Substitutions in a minibinder against a bacterial DUF3224 domain-containing protein

The target is a bacterial DUF3224 domain-containing protein.

Target sequence: MTELPKKTTVATFAITQWDETVTHEPKAGEGGAKMARVVVRKTFSGPLEATSVADVLTARGEGGAGYLASELVDGTLDGRRGTFVLQHGGIDDGGTQRAFGCVVAGSGTGQLRGLRGDVVYAHDESGARITLTYSLES

Starting binder sequence: MLDYKVLKSLIRDYGPYFFPELEDKEVITDEEIDEFISKYSEKELEKIYRLLALFGSSGAKLR

Predicted structure:
């Protein structure tokens, strides 16, 4: 049994829009989490040259936080033009941060039909980046 | 221990979305970032780091 070959691609990105709407505010003194819906737009540069729009759900409480995102990417990945969907999220429980991220299977269009893979977001002293580890099914 | 170089990069890129004193700045200077950092204890800065890393997609080493 052989997995499809995967390629690893690293690109940088910047946020170009952050529109937050608070959807739940905990009552004073009761604890709980403030919740919001955020529309986030990004521009990616490098081997992924694209723009995106994401719907993000956030929760922030005392000692922890989390988010879930569904993100439509439109552009060129390693020379292939199309769109695809990323779904990703993260949880901070006060001690450990955990995250996930993947390409939604079946979401690719154009030259990106059959795109599958995982994504990792990172930030270092020089800025933000995304790492895609992906394959293309034909 | 906080990596202040990464913290400063996170503040530059994501700070405006979480902190009113950084809103509406087209360019945040190193001096403005240092002034922002000076307002907080190391414990508070750790919370700021975790917040920005989580929401700014900087939690890359989580898996």

All structures and binding effects described here are computed rather than measured.

The first design, p.Leu54Glu, is a large predicted loss for binding against the starting sequence, which remains the baseline. Binder Leu54, on helix 3, rests against target Ala65, Tyr67, Gly90 and Ile91, whereas the glutamate variant cannot be placed reliably. Burying a charge on this largely nonpolar patch is probably costly.

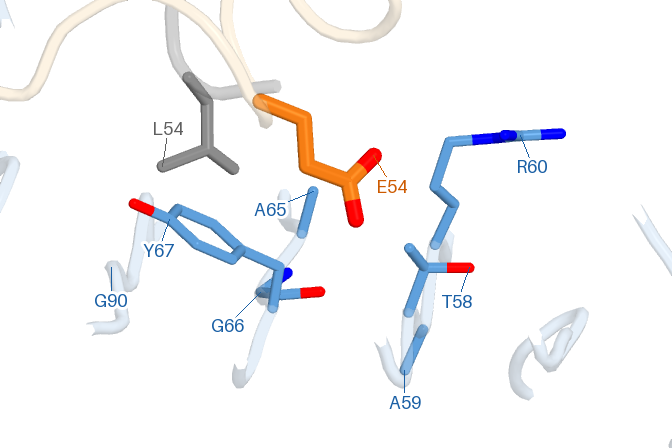
Substitution p.Leu54Glu near target Ala65, Tyr67 and Gly90, with the old side chain gray, the new orange and target residues blue. Dashes in these pictures mark polar contacts in a single prediction; some don't hold up in repeat predictions, and the text doesn't count them.

As for p.Arg50Trp, the binder is predicted to bind worse. Binder Arg50 forms a salt bridge with target Asp92 and a backbone hydrogen bond to Gln97. Tryptophan touches both but makes neither bond, suggesting that bulk cannot replace these polar interactions.

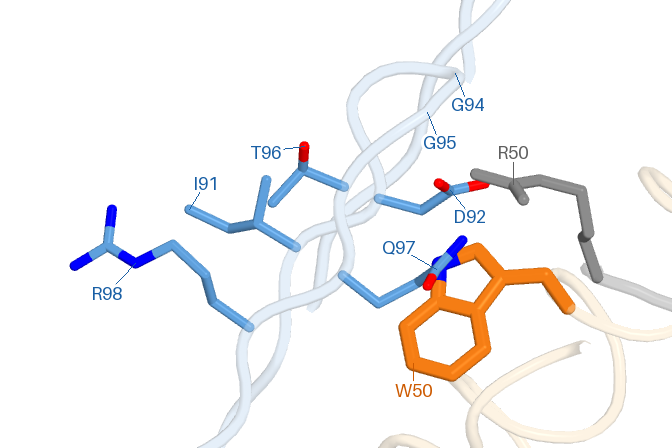
Substitution p.Arg50Trp near target Asp92 and Gln97.

Design p.Leu54Phe/p.Ser57His is computed to bind more loosely than the baseline. Binder Phe54 keeps the leucine's partners and adds target Gly66 and Asp92, while binder residue 57 trades target Tyr121 for Tyr67. This design alone cannot apportion the loss.

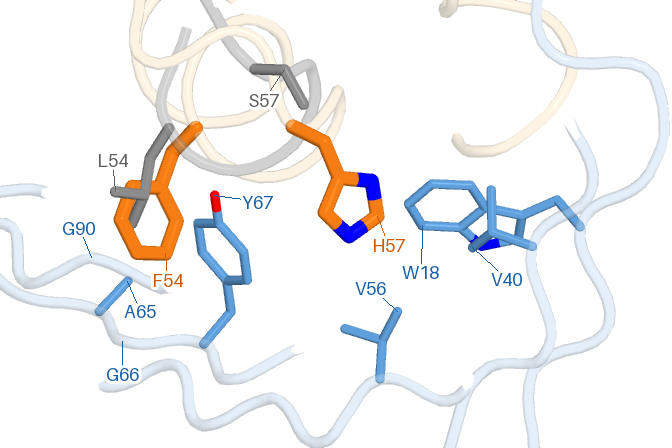
Substitutions p.Leu54Phe/p.Ser57His near target Ala65, Gly66 and Tyr67.

Variant p.Ala60Gly is predicted to preserve affinity and is not adopted. Neither residue at this binder loop position holds a steady target contact. Binder Leu62 loses its contact with target Ala99, apparently at little cost.

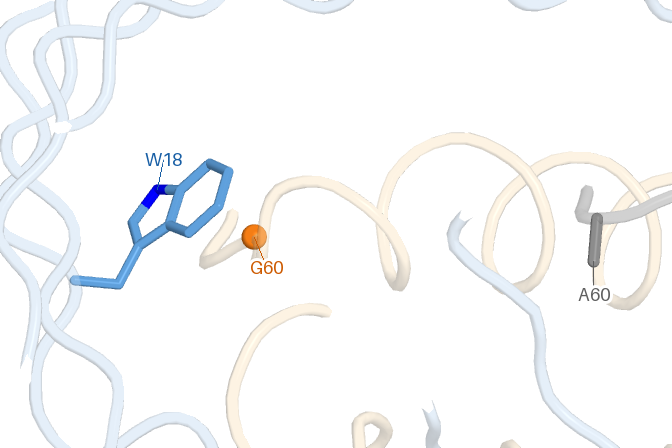
Substitution p.Ala60Gly with target Trp18, the old binder overlaid on the new pose.

For p.Leu54Phe alone, we expect binding to be weaker than the baseline's. The ring still lies on target Ala65, Tyr67 and Gly90 and exchanges Ile91 for Gly66, but neighboring binder Phe55 loses target Ala65, Gly66 and Tyr67. The adjacent rings may compete for the same surface.

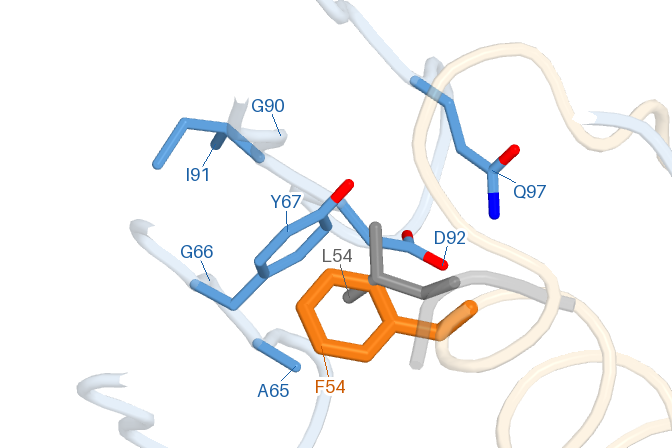
Substitution p.Leu54Phe near target Ala65, Gly66, Tyr67 and Gly90.

As modelled, p.Asp13Glu/p.Arg50Lys is a loss for binding. In the baseline, binder Asp13 hydrogen-bonds to target His123 and binder Arg50 pairs with target Asp92; the variant yields no dependable arrangement. Both charges are conserved, so side-chain geometry presumably matters at one or both sites.

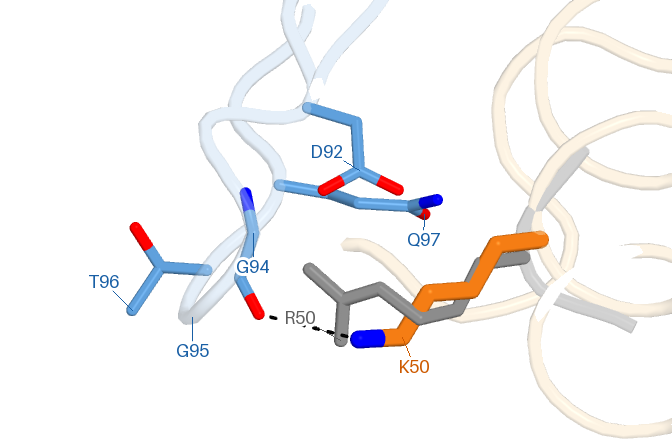
Substitution p.Arg50Lys near target Asp92 and Gln97.

With p.Tyr14Phe/p.Phe18Met, predicted binding ends up about as before, and the baseline stands. On binder helix 1, residue 14 still meets target Ile15 and His123, and residue 18 still meets target Trp18. Other nonpolar side chains seem able to supply this packing.

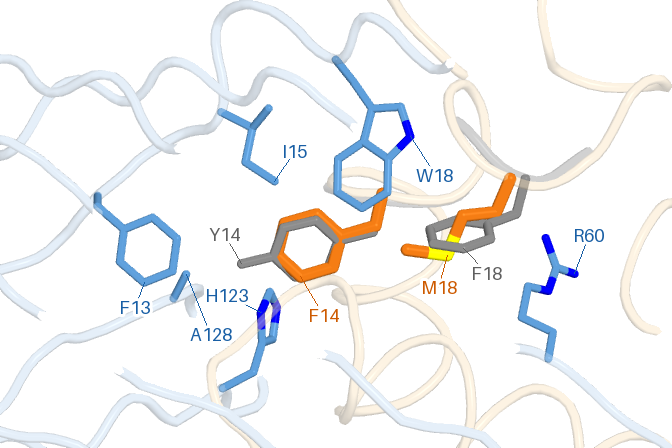
Substitutions p.Tyr14Phe/p.Phe18Met near target Ile15, Trp18 and His123.

Design p.Tyr17Pro gives a looser predicted binder than the baseline. Binder Tyr17 covers target Ile15 and Trp18, and the variant's placement is uncertain. Proline removes the aromatic ring and lacks a backbone amide hydrogen, so it may both forfeit packing and distort helix 1.

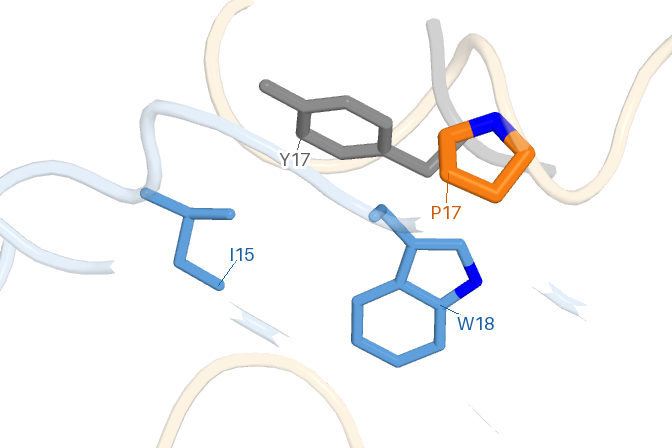
Substitution p.Tyr17Pro near target Ile15 and Trp18.

Variant p.Leu51Glu/p.Ala60Ser is modelled as affinity-preserving and is not kept. Binder Leu51 leans on target Arg60, which glutamate only grazes despite its complementary charge. Binder Ser60, unlike alanine, brushes target Gln97 and Ala99, and binder Tyr17 gains a hydrogen bond to the backbone of target Ile15.

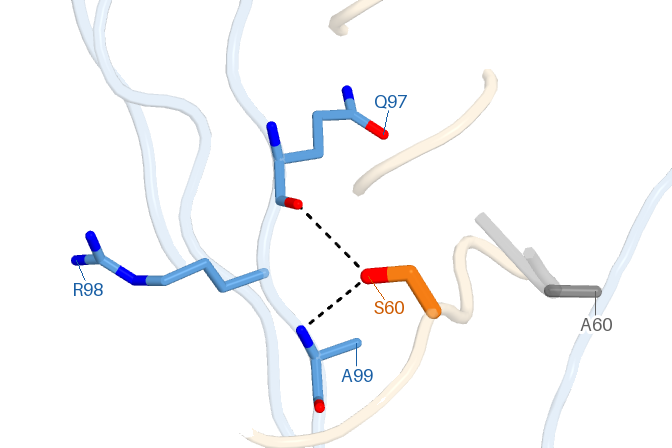
Substitution p.Ala60Ser near target Gln97, Arg98 and Ala99, the old binder overlaid on the new pose.

For p.Leu10Asn/p.Ser57Gly, we expect binding on par with the baseline, which is retained. Binder Asn10 meets target His123 as leucine does. Binder Gly57 gives up serine's packing against target Tyr121 for glancing contact with Tyr121, Ala122 and His123.

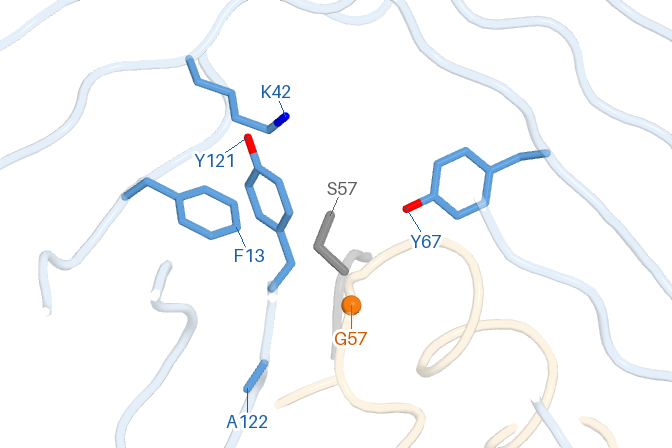
Substitution p.Ser57Gly near target Tyr67, Tyr121 and Ala122.

By prediction, p.Ala60Ile makes little difference to binding, and it is set aside. Binder Ala60 has no stable partner, and the larger isoleucine merely skims target Gln97, Arg98, Ala99 and Tyr121, probably burying too little surface to matter.

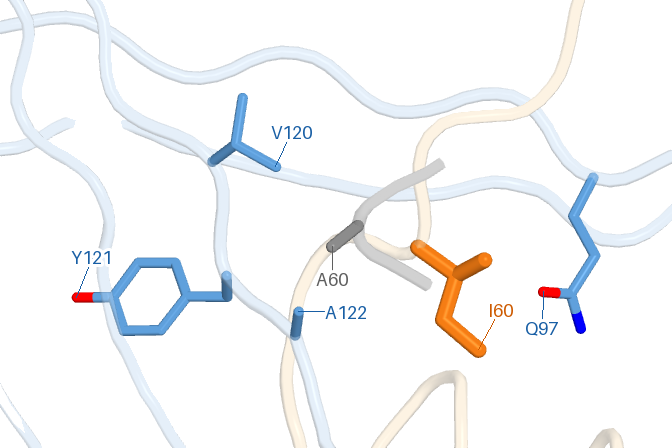
Substitution p.Ala60Ile near target Gln97 and Tyr121.

As for p.Asp13Asn, computed binding ends up worse. Binder Asp13 lies against target His123 and hydrogen-bonds to it, whereas asparagine loses both interactions and only brushes target Gly127. Since the two residues are similar in size, the carboxylate itself appears important.

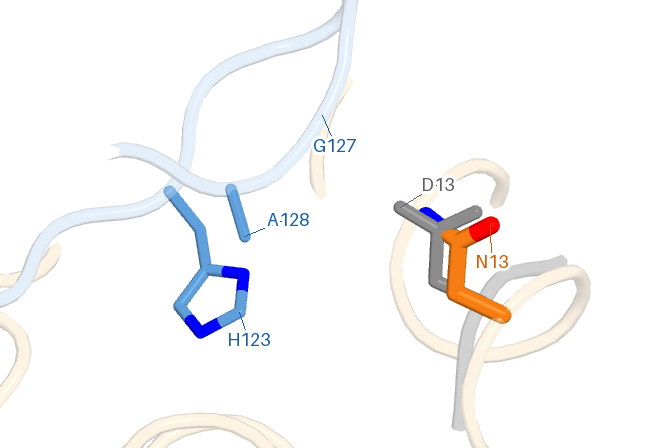
Substitution p.Asp13Asn near target His123 and Gly127.

Design p.Phe55Arg/p.Ala60Gln is predicted to bind more loosely than the baseline. Binder Phe55 lies across target Thr58, Arg60, Ala65, Gly66 and Tyr67, while the variant has no reliably modelled interface. A positive charge beside target Arg60 is a plausible cause, although the binder's new Gln60 may contribute.

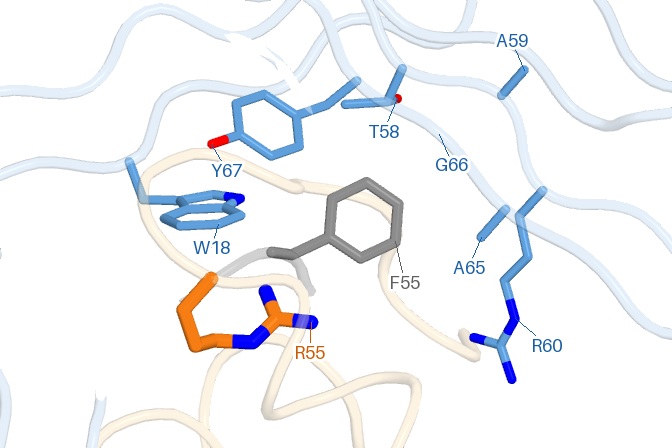
Substitution p.Phe55Arg near target Thr58, Arg60 and Tyr67.

Variant p.Phe55Ile is predicted to enhance affinity greatly and becomes the baseline. Binder Ile55 keeps target Thr58 and Arg60, releases Ala65, Gly66 and Tyr67, and reaches Trp18. Nearby, binder Ser57 now touches and hydrogen-bonds to target His123, and the backbone of binder Ser58 bonds to target Tyr67, although binder Leu62 leaves target Ala99. The smaller, branched side chain may let the end of helix 3 and the following loop settle more favorably.

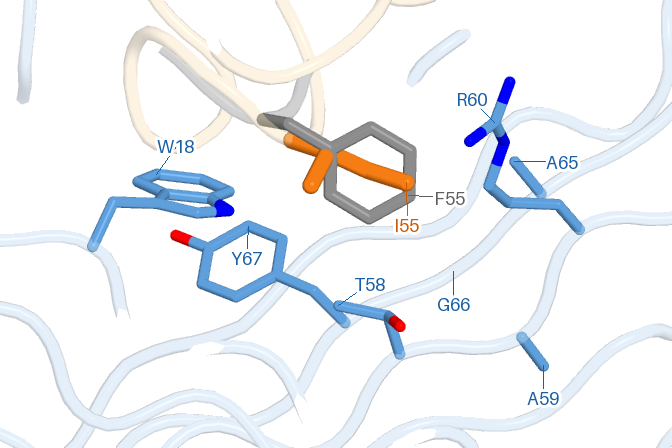
Substitution p.Phe55Ile near target Trp18, Thr58, Arg60 and Tyr67.

As modelled, p.Ile55Tyr/p.Lys61Glu is a loss for binding against this new baseline. Binder Tyr55 leaves target Arg60 but adds hydrogen bonds to the backbone of Ala59 and Gly66. Binder residue 61 loses its backbone pairing with target Tyr121 and His123, and binder Ala60 loses its packing on that strand. Loop detachment may outweigh the new bonds, but neither substitution is isolated.

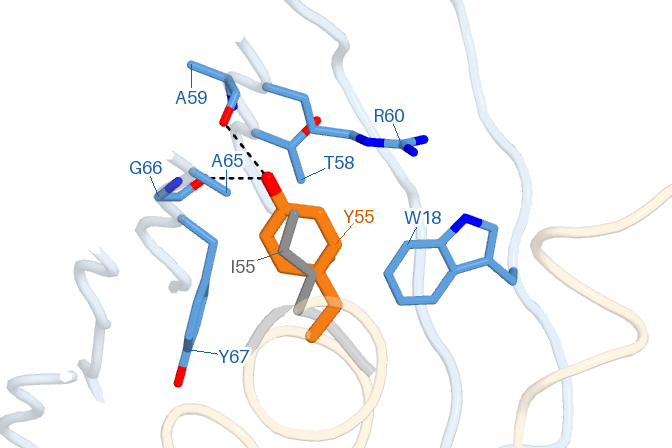
Substitution p.Ile55Tyr near target Trp18, Ala59 and Gly66.

With p.Tyr14Arg, predicted binding ends up far worse. Binder Tyr14 sits against target Ile15 and His123; arginine keeps Ile15 but exchanges the His123 packing for a hydrogen bond. Binder Ser57 also loses target His123, and binder Ser58 loses target Tyr121. An aromatic ring here may help organize this region.

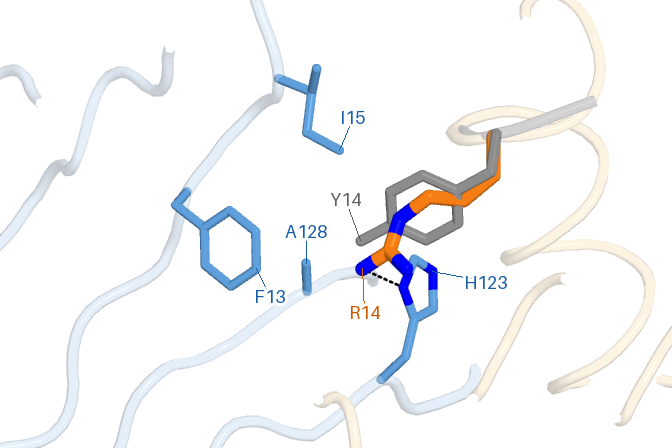
Substitution p.Tyr14Arg near target Phe13, Ile15 and His123.

Design p.Lys47Arg/p.Ser58Asn is computed to bind more tightly and becomes the baseline. Binder Asn58 preserves serine's backbone bond to target Tyr67 and contact with Tyr121, and adds a hydrogen bond to target Lys42 and packing against Tyr67 and His88. Binder Arg47 gives up lysine's salt bridge with target Glu62, only grazing Glu62 and Gly63. The longer polar side chain at 58 plausibly suits its surroundings, but the gain can be assigned only to the pair.

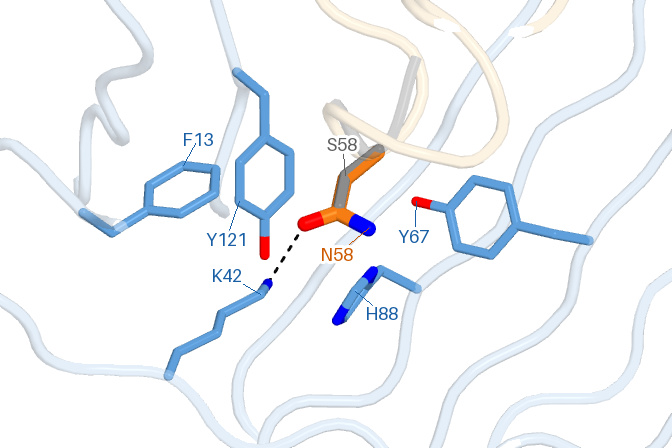
Substitution p.Ser58Asn near target Lys42, Tyr67, His88 and Tyr121.

Variant p.Tyr14Pro/p.Phe18Met is modelled as affinity-lowering. Binder residue 14 keeps target Ile15 but loses His123, and binder residue 18 keeps target Trp18 but loses Arg60. Binder Asp13 also leaves target His123. New hydrogen bonds from helix 1 to the target backbone do not compensate, perhaps because proline distorts the helix, though methionine may share in the effect.

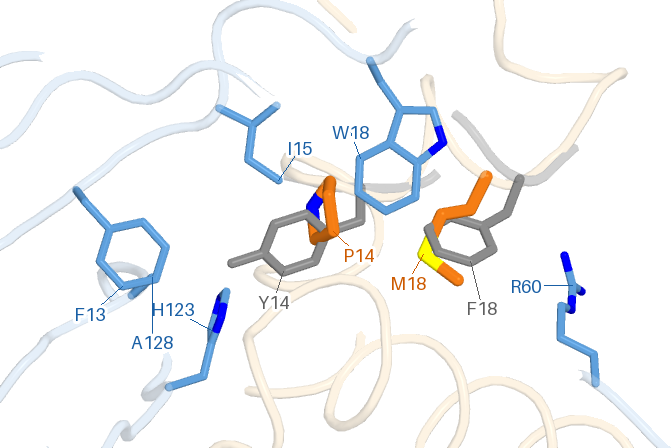
Substitutions p.Tyr14Pro/p.Phe18Met near target Ile15, Trp18, Arg60 and His123.

For p.Glu23Lys, we expect binding to match the baseline's approximately, and the substitution is not kept. This binder loop position has no lasting target contact with either side chain, which probably explains why charge reversal is tolerated.

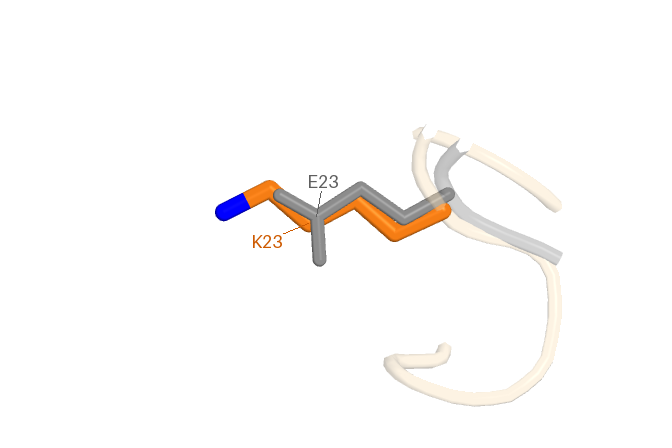
Substitution p.Glu23Lys, with no target residue close enough to draw.

The best design overall is p.Lys47Arg/p.Phe55Ile/p.Ser58Asn. It is predicted to bind far better than the starting binder, and its interface is modelled with confidence.

Final binder sequence: MLDYKVLKSLIRDYGPYFFPELEDKEVITDEEIDEFISKYSEKELERIYRLLALIGSNGAKLR

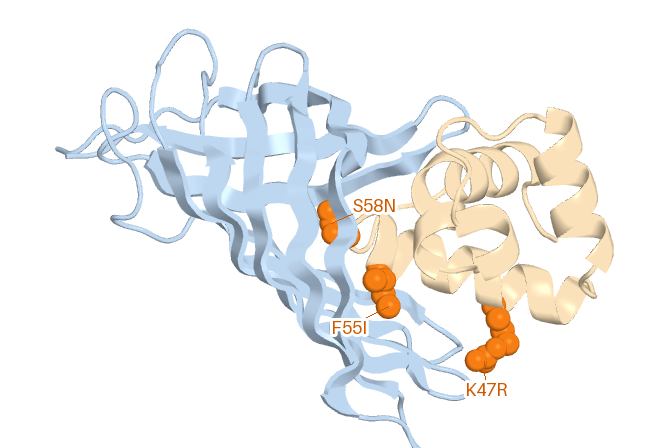
The final complex, with the target pale blue, the binder pale orange and side chains that differ from the start as orange spheres.

The predictions favor a binder that surrounds target His123 and fits moderately sized nonpolar side chains against the target's strands. On binder helix 1, they favor aspartate at 13 and an aromatic ring at 14 facing His123, alongside hydrogen bonds from Ser9. Binder Tyr17 and a nonpolar residue at 18 cover the target patch at Ile15 and Trp18.

On binder helix 3, they favor Arg50 opposite target Asp92, Leu54 on the surface around target Tyr67 and Gly90, and, most clearly, isoleucine over phenylalanine at 55. Beyond these, binder Ser57 bonds to target His123, binder Asn58 (favored together with Arg47) reaches target Lys42, and the backbone of binder Lys61 pairs with target Tyr121 and His123.

The predictions disfavor glutamate or phenylalanine at binder position 54, arginine at 14, asparagine at 13, tryptophan at 50, and designs with proline at 14 or 17. Changes at binder position 23, or to glycine or isoleucine at 60 in the starting sequence, offer little.